# Designing a nanobody against a polymerase/histidinol phosphatase domain protein

The target is a polymerase/histidinol phosphatase N-terminal domain-containing protein from Eubacteriales.

Target sequence: MIKHLTADLHTHTDVSKHGYSTVYENIMAAKAAGLSYIGISNHGPAHEDGAPEGHFRNLRILPEIVEGIRVYRGAELNITDYNGSIDLSGDTMKDRLDYTIASFHDEVILPGTKEDHTRAYLNVAANPLVDIIGHSGTKCFTYDYERVIPEFGKYGKAVEINEATFHVRKESRENCMRIARLCAIHKVFVMVNSDAHFCKLVGVFPNALEMLEAINFPEELIVNGDGKRLETWLQRKKLQKEQGT

Starting nanobody, numbered sequentially along the chain: QVQLVESGGGLVQAGGSLRLSCAVSGRISRNFIVGWFRQAPGKEREFVATIDWETELTLYADSVKGRFTISRDTAKNMVFLQMNSLKIEDTALYYCAVNRSLNWNLALTPGNVNYWGQGTQVTVSS

The predicted pose of the binder on its target:
Amino acid sequence: MIKHLTADLHTHTDVSKHGYSTVYENIMAAKAAGLSYIGISNHGPAHEDGAPEGHFRNLRILPEIVEGIRVYRGAELNITDYNGSIDLSGDTMKDRLDYTIASFHDEVILPGTKEDHTRAYLNVAANPLVDIIGHSGTKCFTYDYERVIPEFGKYGKAVEINEATFHVRKESRENCMRIARLCAIHKVFVMVNSDAHFCKLVGVFPNALEMLEAINFPEELIVNGDGKRLETWLQRKKLQKEQGT
Amino acid sequence: QVQLVESGGGLVQAGGSLRLSCAVSGRISRNFIVGWFRQAPGKEREFVATIDWETELTLYADSVKGRFTISRDTAKNMVFLQMNSLKIEDTALYYCAVNRSLNWNLALTPGNVNYWGQGTQVTVSS
């Protein structure tokens, strides 16, 4: 059913201090994994191991294509409050990046109530500078899935199915499955990513793919399942940012 | 103001083919998503196929994949649905639809459609 993905847009390099591979190593790993696209998406500056804003502003030096792999310039941004604020300037996100991921990290903000997280995610959903909702099945940042997931669909956000989440706990797998089922019901985009911190993990998402196959997830909603889908989605996100919506 | 006029419906035997056409009049944005929906008697209107006007990304409902092909002609402002290997279950009123949303997931749901055609009947007999 779902046999192969064409891209991995959630990869870290050694610019994130708990990442252990260079940009070039990640690109070569994407090639070895049979991907056509990779995204470089280090942690934002509010994370103690994250990159400074200057890193993200200078990603433009990367060639668009390296060793036949299309390279996208991204960031895994930190949600820094329960109004959904994120930790890069609007100019950097709009002018210097191809895409953005917004994630909660308990290193950046203490978990709050379910309603706190719900409010933050609703505001993130409406933020045109955020493209991907990072690892939102995380237990300590639980939210009202039924209220929020339709809003992700309304604004064309891609809900991340994060491979690293499946290595943590059974409860996280169940949360990811419930979120994915709601995405299917409400026709919400998903994107499958590795969250690789070492190059050998780039393009490796067997648990995420197994889960999506088990629920018969609609292939047309998997943004990185096809190159034309991914490119169209990114183009539309860029247009949305230019129109200020 | 966008107006949609469908044609090409009719009666066909199972296993046969039809080609539906939709003439799109009025101002067309490069960001439009144009598609086909259908409604069988007693059922709700359901997604069949869409095409992104600028990128030509095509999407199909699972029930029609491999049998139906959507295409467009920008010079004539027309969208086509080539329907092959028709089944009795394909019997429905077929509507051309325009969605102005920037995100193509919204074009898969009837409630998000901005402009509808009047529909053209397709009847598949055994």

All structures and binding outcomes here are computed predictions, and none comes from an experiment.

## Round 1: N31→Y

Against the starting design, our first reference, N31→Y in CDR1 likely loses on binding by a wide margin. The binder's N31 makes a backbone hydrogen bond to the target's R236. With tyrosine, no reliable binding pose emerges. A backbone bond does not require asparagine, so the trouble may lie in accommodating the large ring. We keep N31.

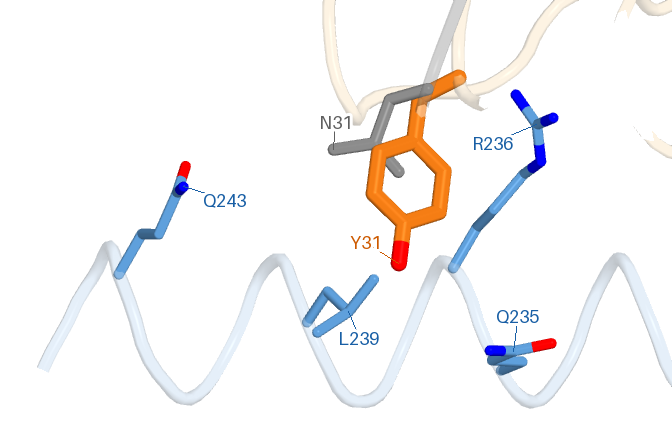
N31→Y near target Q235, R236, L239 and Q243, with the old side chain gray, the new one orange and target residues blue. Here and below, any dashes link polar atoms that lie close in one sampled model; only those that persist from model to model count as bonds in the text.

## Round 2: L57→Y

Swapping in L57→Y in CDR2 is predicted to make the nanobody a stronger binder. Leucine lies against the target's helical residues K228, R229 and T232. Tyrosine keeps that packing and adds a hydrogen bond to R229. Its ring can cover the aliphatic stems of lysine and arginine while its hydroxyl offers a polar partner.

The pose also shifts. Binder residues R30, I33 and T55 gain packing on target L239, R236 and Q235, respectively. The binder's D62 no longer sits near the target's like-charged E220, while binder E54 loses a hydrogen bond to Q235 and binder N103 leaves G156. The benefit may therefore be spread across the interface. This design becomes the reference.

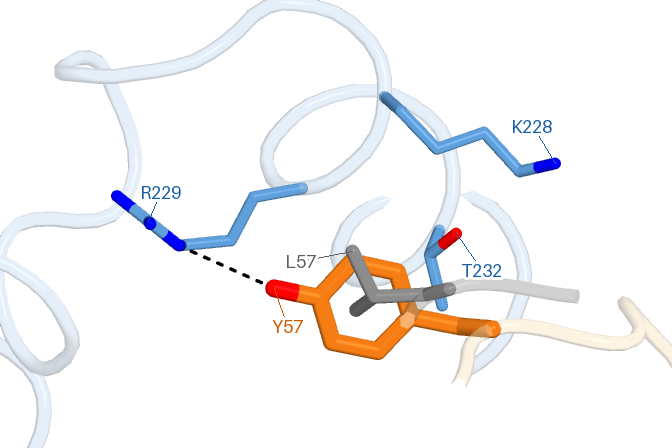
L57→Y with target K228, R229 and T232.

## Round 3: L106→F

For L106→F in CDR3, the predicted outcome is a large loss of affinity. Leucine only grazes the target's G153, K154, H186 and K187. Phenylalanine settles against G153 and K187, but the binder's N103 loses its hydrogen bond to the G153 backbone. The ring may disturb the loop, although these contacts hardly explain so large a drop. The reference stays.

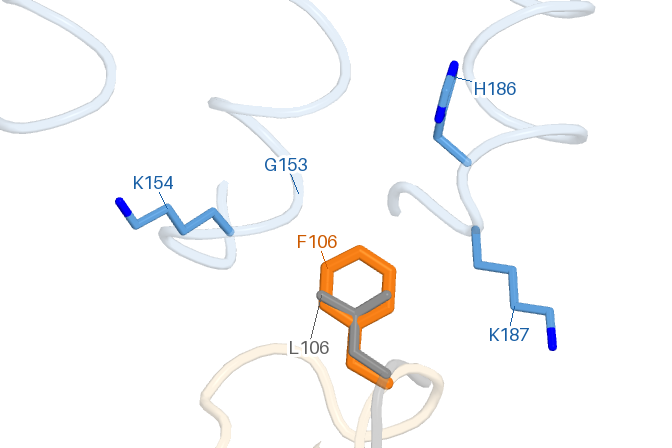
L106→F with target G153, K154, H186 and K187.

## Round 4: F32→I

Modelling F32→I in CDR1 gives essentially unaltered binding. Both side chains merely brush the target's R236, so the ring appears to contribute little directly. Elsewhere, binder N31 picks up packing on target L239, and binder N105 on target F189, without a clear benefit. We retain F32.

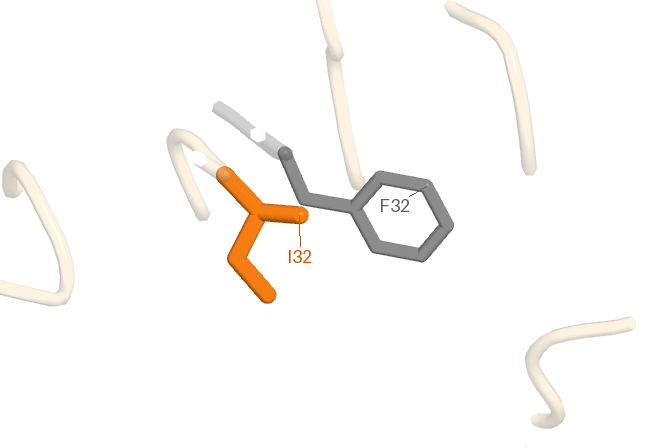
F32→I, with no target residue close enough to draw.

## Round 5: I33→L and Y57→L

With I33→L in CDR1 and Y57→L in CDR2, the target is expected to be engaged far worse than by the reference. Binder I33 rests on target R236, and binder Y57 covers K228, R229 and T232. The variant has no dependable pose.

Leucine at 57 supported a pose in the starting design, which casts suspicion on I33→L: moving the side chain's branch point could upset the fit. Since the substitutions come together, this remains an inference. Neither is kept.

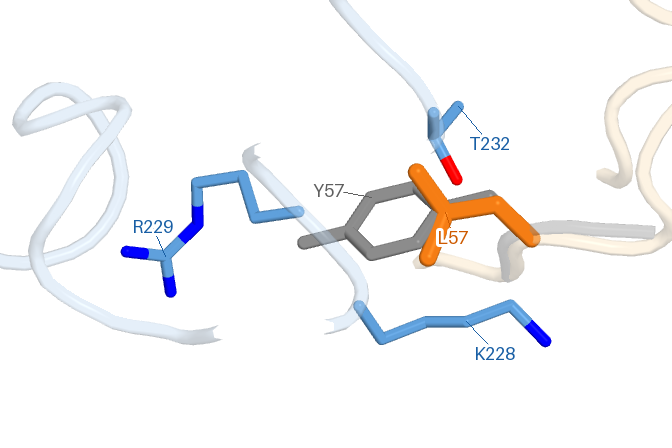
Y57→L laid onto the earlier design's pose, with target K228, R229 and T232.

## Round 6: N103→T and L106→I

Against the reference, the CDR3 pair N103→T and L106→I likely loses heavily on binding. Binder N103 hydrogen-bonds to the backbone of target G153 and K187 and packs against F189, whereas binder L106 makes only glancing contact. No convincing pose is found for the pair.

Threonine may be too short to replace the asparagine amide, and two new β-branched residues could also strain the loop. We cannot separate these effects, and we discard both substitutions.

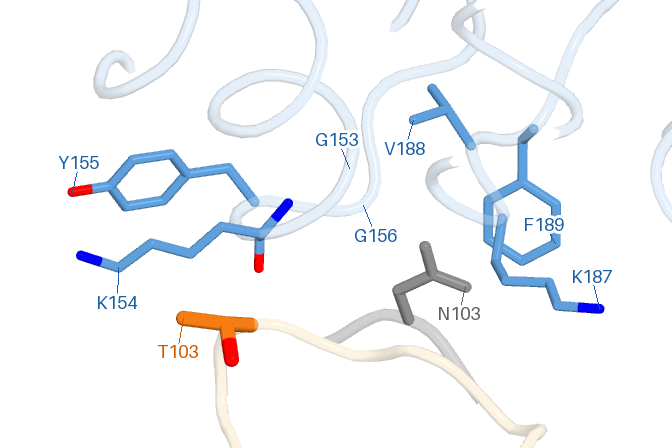
N103→T laid onto the earlier design's pose, with target G153, K154, Y155, G156, K187, V188 and F189.

## Round 7: N105→F and L106→F

Swapping in N105→F and L106→F in CDR3 should, by prediction, yield a stronger binder. Binder N105 packs only on target L221, while F105 spans F189, E220 and L221. An aromatic ring suits this largely hydrophobic patch. Binder F106 turns leucine's light touch into packing on target G153, K154 and K187, and binder E54 gains contact with target Q235.

Recall that L106→F alone fares very poorly on the same reference. Adding N105→F reverses that result, perhaps by seating the loop so that both rings fit. We do not know how F105 would fare alone. Both substitutions enter the new reference.

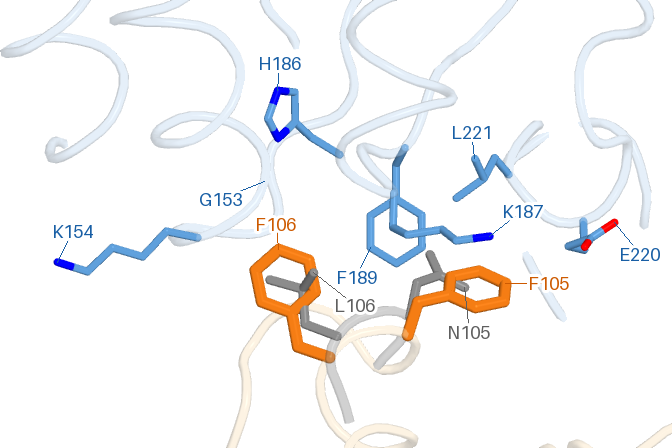
N105→F and L106→F with target G153, K154, H186, K187, F189, E220 and L221.

## Round 8: N99→G

The prediction for N99→G in CDR3 is a large loss of affinity. Binder N99 has no persistent contact with the target, yet the glycine variant lacks a reliable pose. Interface contacts do not explain this. Asparagine may support the shape of CDR3, which flexible glycine could loosen. N99 stays.

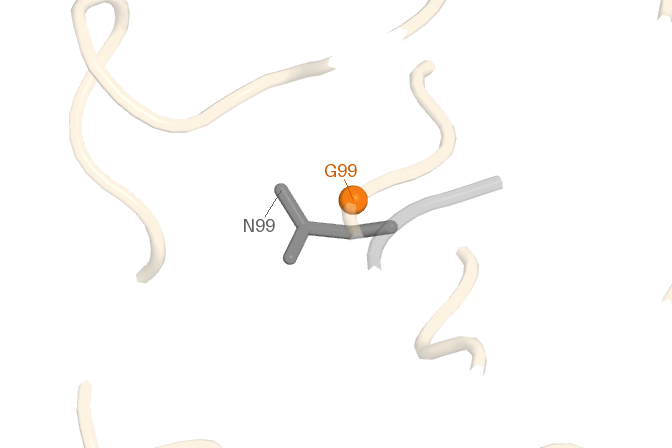
N99→G, with no target residue close enough to draw.

## Round 9: N31→I

For N31→I in CDR1, computed binding is about the same as the reference's. The backbone hydrogen bond to target R236 gives way to packing on L239, Q240 and Q243. Binder E54 trades target Q235 for L239, and binder D52 loses its packing on target T232.

These gains and losses seem to cancel. Position 31 can thus accept a compact hydrophobic residue, although tyrosine fared badly in the starting design. The reference keeps N31.

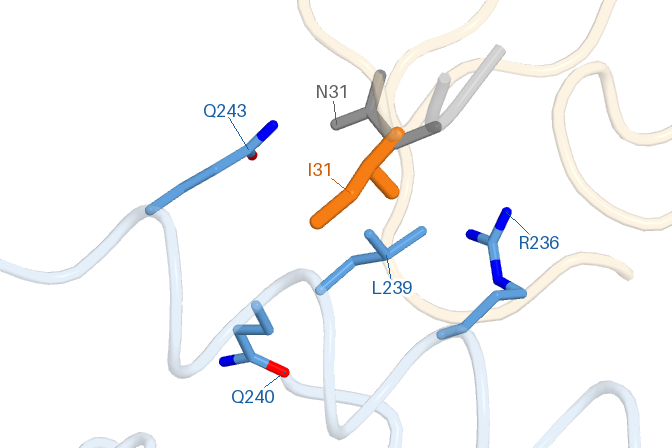
N31→I with target R236, L239, Q240 and Q243.

## Round 10: Y57→S

With Y57→S in CDR2, predicted engagement of the target is much poorer than the reference's. Tyrosine packs across target K228, R229 and T232 and hydrogen-bonds to R229. With serine, no trustworthy pose remains. Serine retains a hydroxyl but lacks the reach and surface of a ring. Together with the leucine result, this suggests that bulk supplies the basic fit and tyrosine improves on it. We keep Y57.

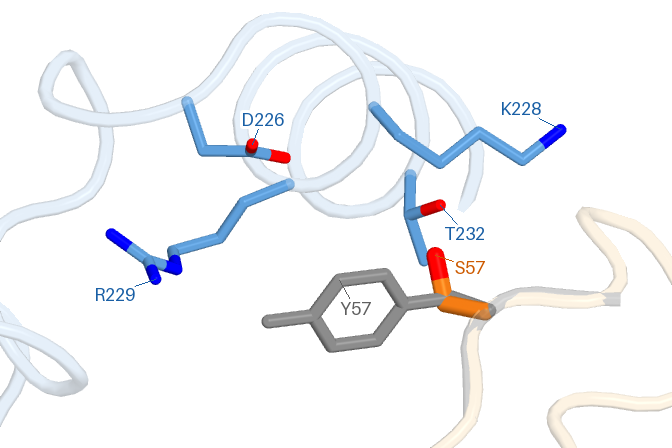
Y57→S laid onto the earlier design's pose, with target D226, K228, R229 and T232.

## Round 11: E54→K and N99→G

Against the reference, E54→K in CDR2 with N99→G in CDR3 likely binds far more weakly. Binder E54 leans on target Q235, binder N99 has no lasting target contact, and the variant gives no dependable pose. Lysine could be unwelcome beside a helix rich in positive charge. However, N99→G alone already produces such a loss, so we learn little about position 54. Neither substitution is carried forward.

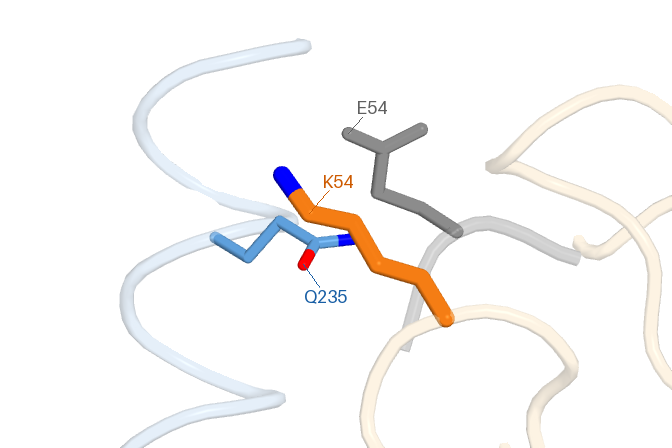
E54→K with target Q235.

## Round 12: I33→D and N99→G

Swapping in I33→D in CDR1 and N99→G in CDR3 is expected to leave a much weaker binder. The substitutions remove the isoleucine that packs on target R236 and the asparagine that makes no steady contact, and no convincing pose results. Once again N99→G could account for everything, masking any effect of aspartate. The reference is unchanged.

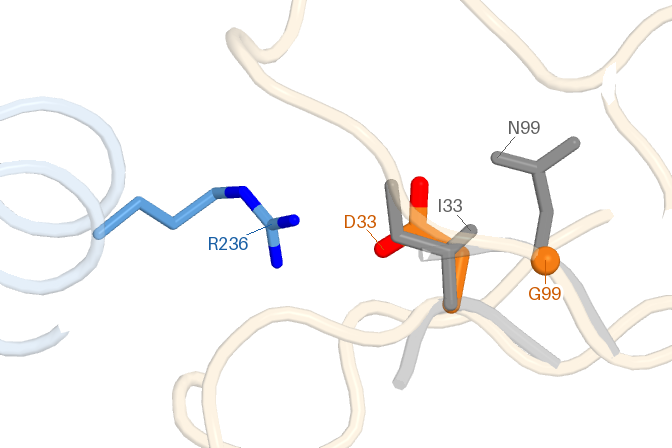
I33→D and N99→G laid onto the earlier design's pose, with target R236.

## Round 13: F32→I and I33→D

For F32→I and I33→D in CDR1, the predicted outcome is a loss of affinity. Position 32 still only skims target R236, while D33 replaces isoleucine's packing with a salt bridge to that arginine. Binder N31 loses its backbone hydrogen bond to R236 and packs on R236 and L239 instead.

F32→I was neutral on an earlier reference, so aspartate is the likelier cause, though it is not isolated here. R236 already pairs with binder D52, and another carboxylate may not repay the cost of shedding water and losing hydrophobic cover. We keep neither substitution.

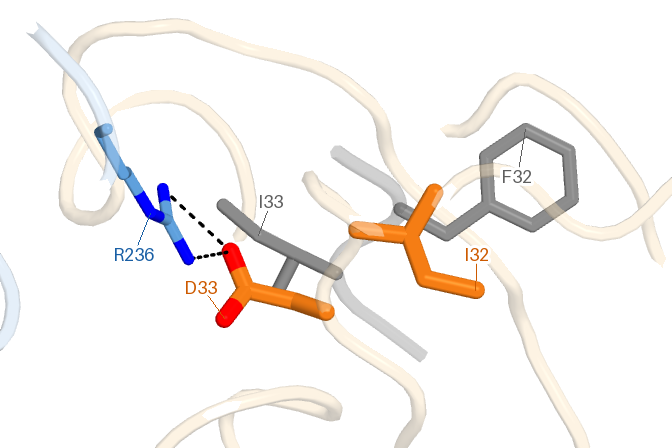
F32→I and I33→D with target R236.

## Round 14: S29→G

Modelling S29→G in CDR1 gives impaired binding. Serine lightly touches target Q243, and glycine makes no steady contact. Nearby, binder N31 exchanges its own backbone hydrogen bond for bonds to the backbone and side chain of target R236, and it gains packing on L239. These contacts do not readily explain the loss; extra loop flexibility might. S29 stays.

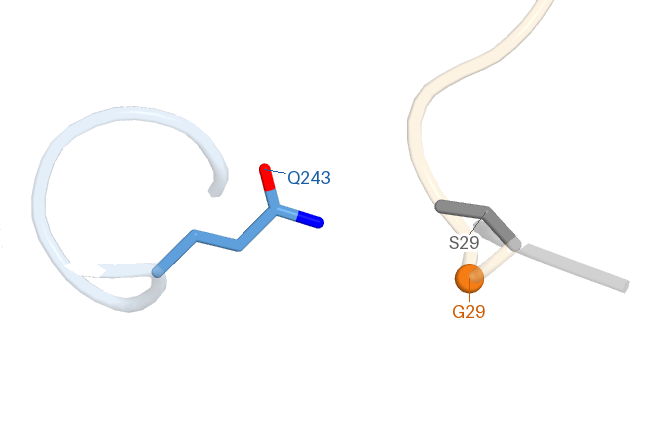
S29→G with target Q243.

## What this target asks of a binder

The best design is the reference from round 7, carrying L57→Y, N105→F and L106→F. It is predicted to bind better than the start, and its interface is modelled with confidence.

Final sequence: QVQLVESGGGLVQAGGSLRLSCAVSGRISRNFIVGWFRQAPGKEREFVATIDWETEYTLYADSVKGRFTISRDTAKNMVFLQMNSLKIEDTALYYCAVNRSLNWFFALTPGNVNYWGQGTQVTVSS

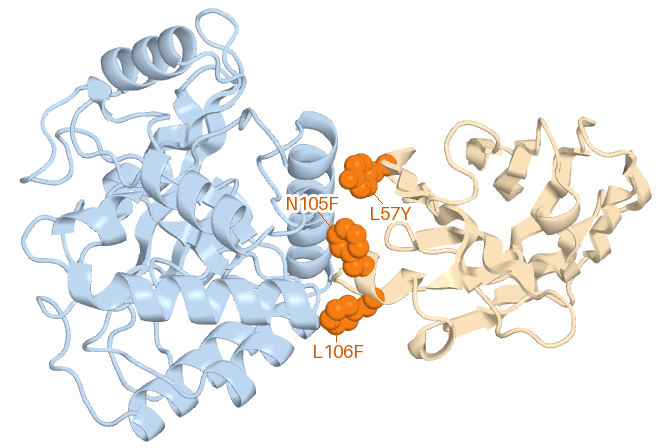
The whole final complex, with the target pale blue, the binder pale orange and side chains that differ from the start as orange spheres.

Along the target helix running from K228 to Q243, the predictions favor broad packing combined with polar bonds. Binder Y57 provides both at R229, and T55 hydrogen-bonds to K228 and T232. The target's R236 is a hub, receiving a salt bridge from binder D52, backbone hydrogen bonds from N31 and S101, and hydrophobic cover from I33. Farther along, binder R30 pairs with target E242.

Around the target's F189, the predictions favor aromatic side chains in CDR3. Binder W104 bridges F189 and the helix, F105 covers F189, E220 and L221, and F106 rests on G153, K154 and K187. Alongside them, binder N103 supplies an amide for the K187 backbone, and L102 packs on target Y155 and Q240.

The predictions argue against tyrosine at binder position 31, serine at 57, and F106 without F105. With less certainty, they also discourage replacing I33 or N103. Finally, they favor keeping glycine out of positions 29 and 99, where side chains that make little or no contact with the target may still hold the binding loops in shape.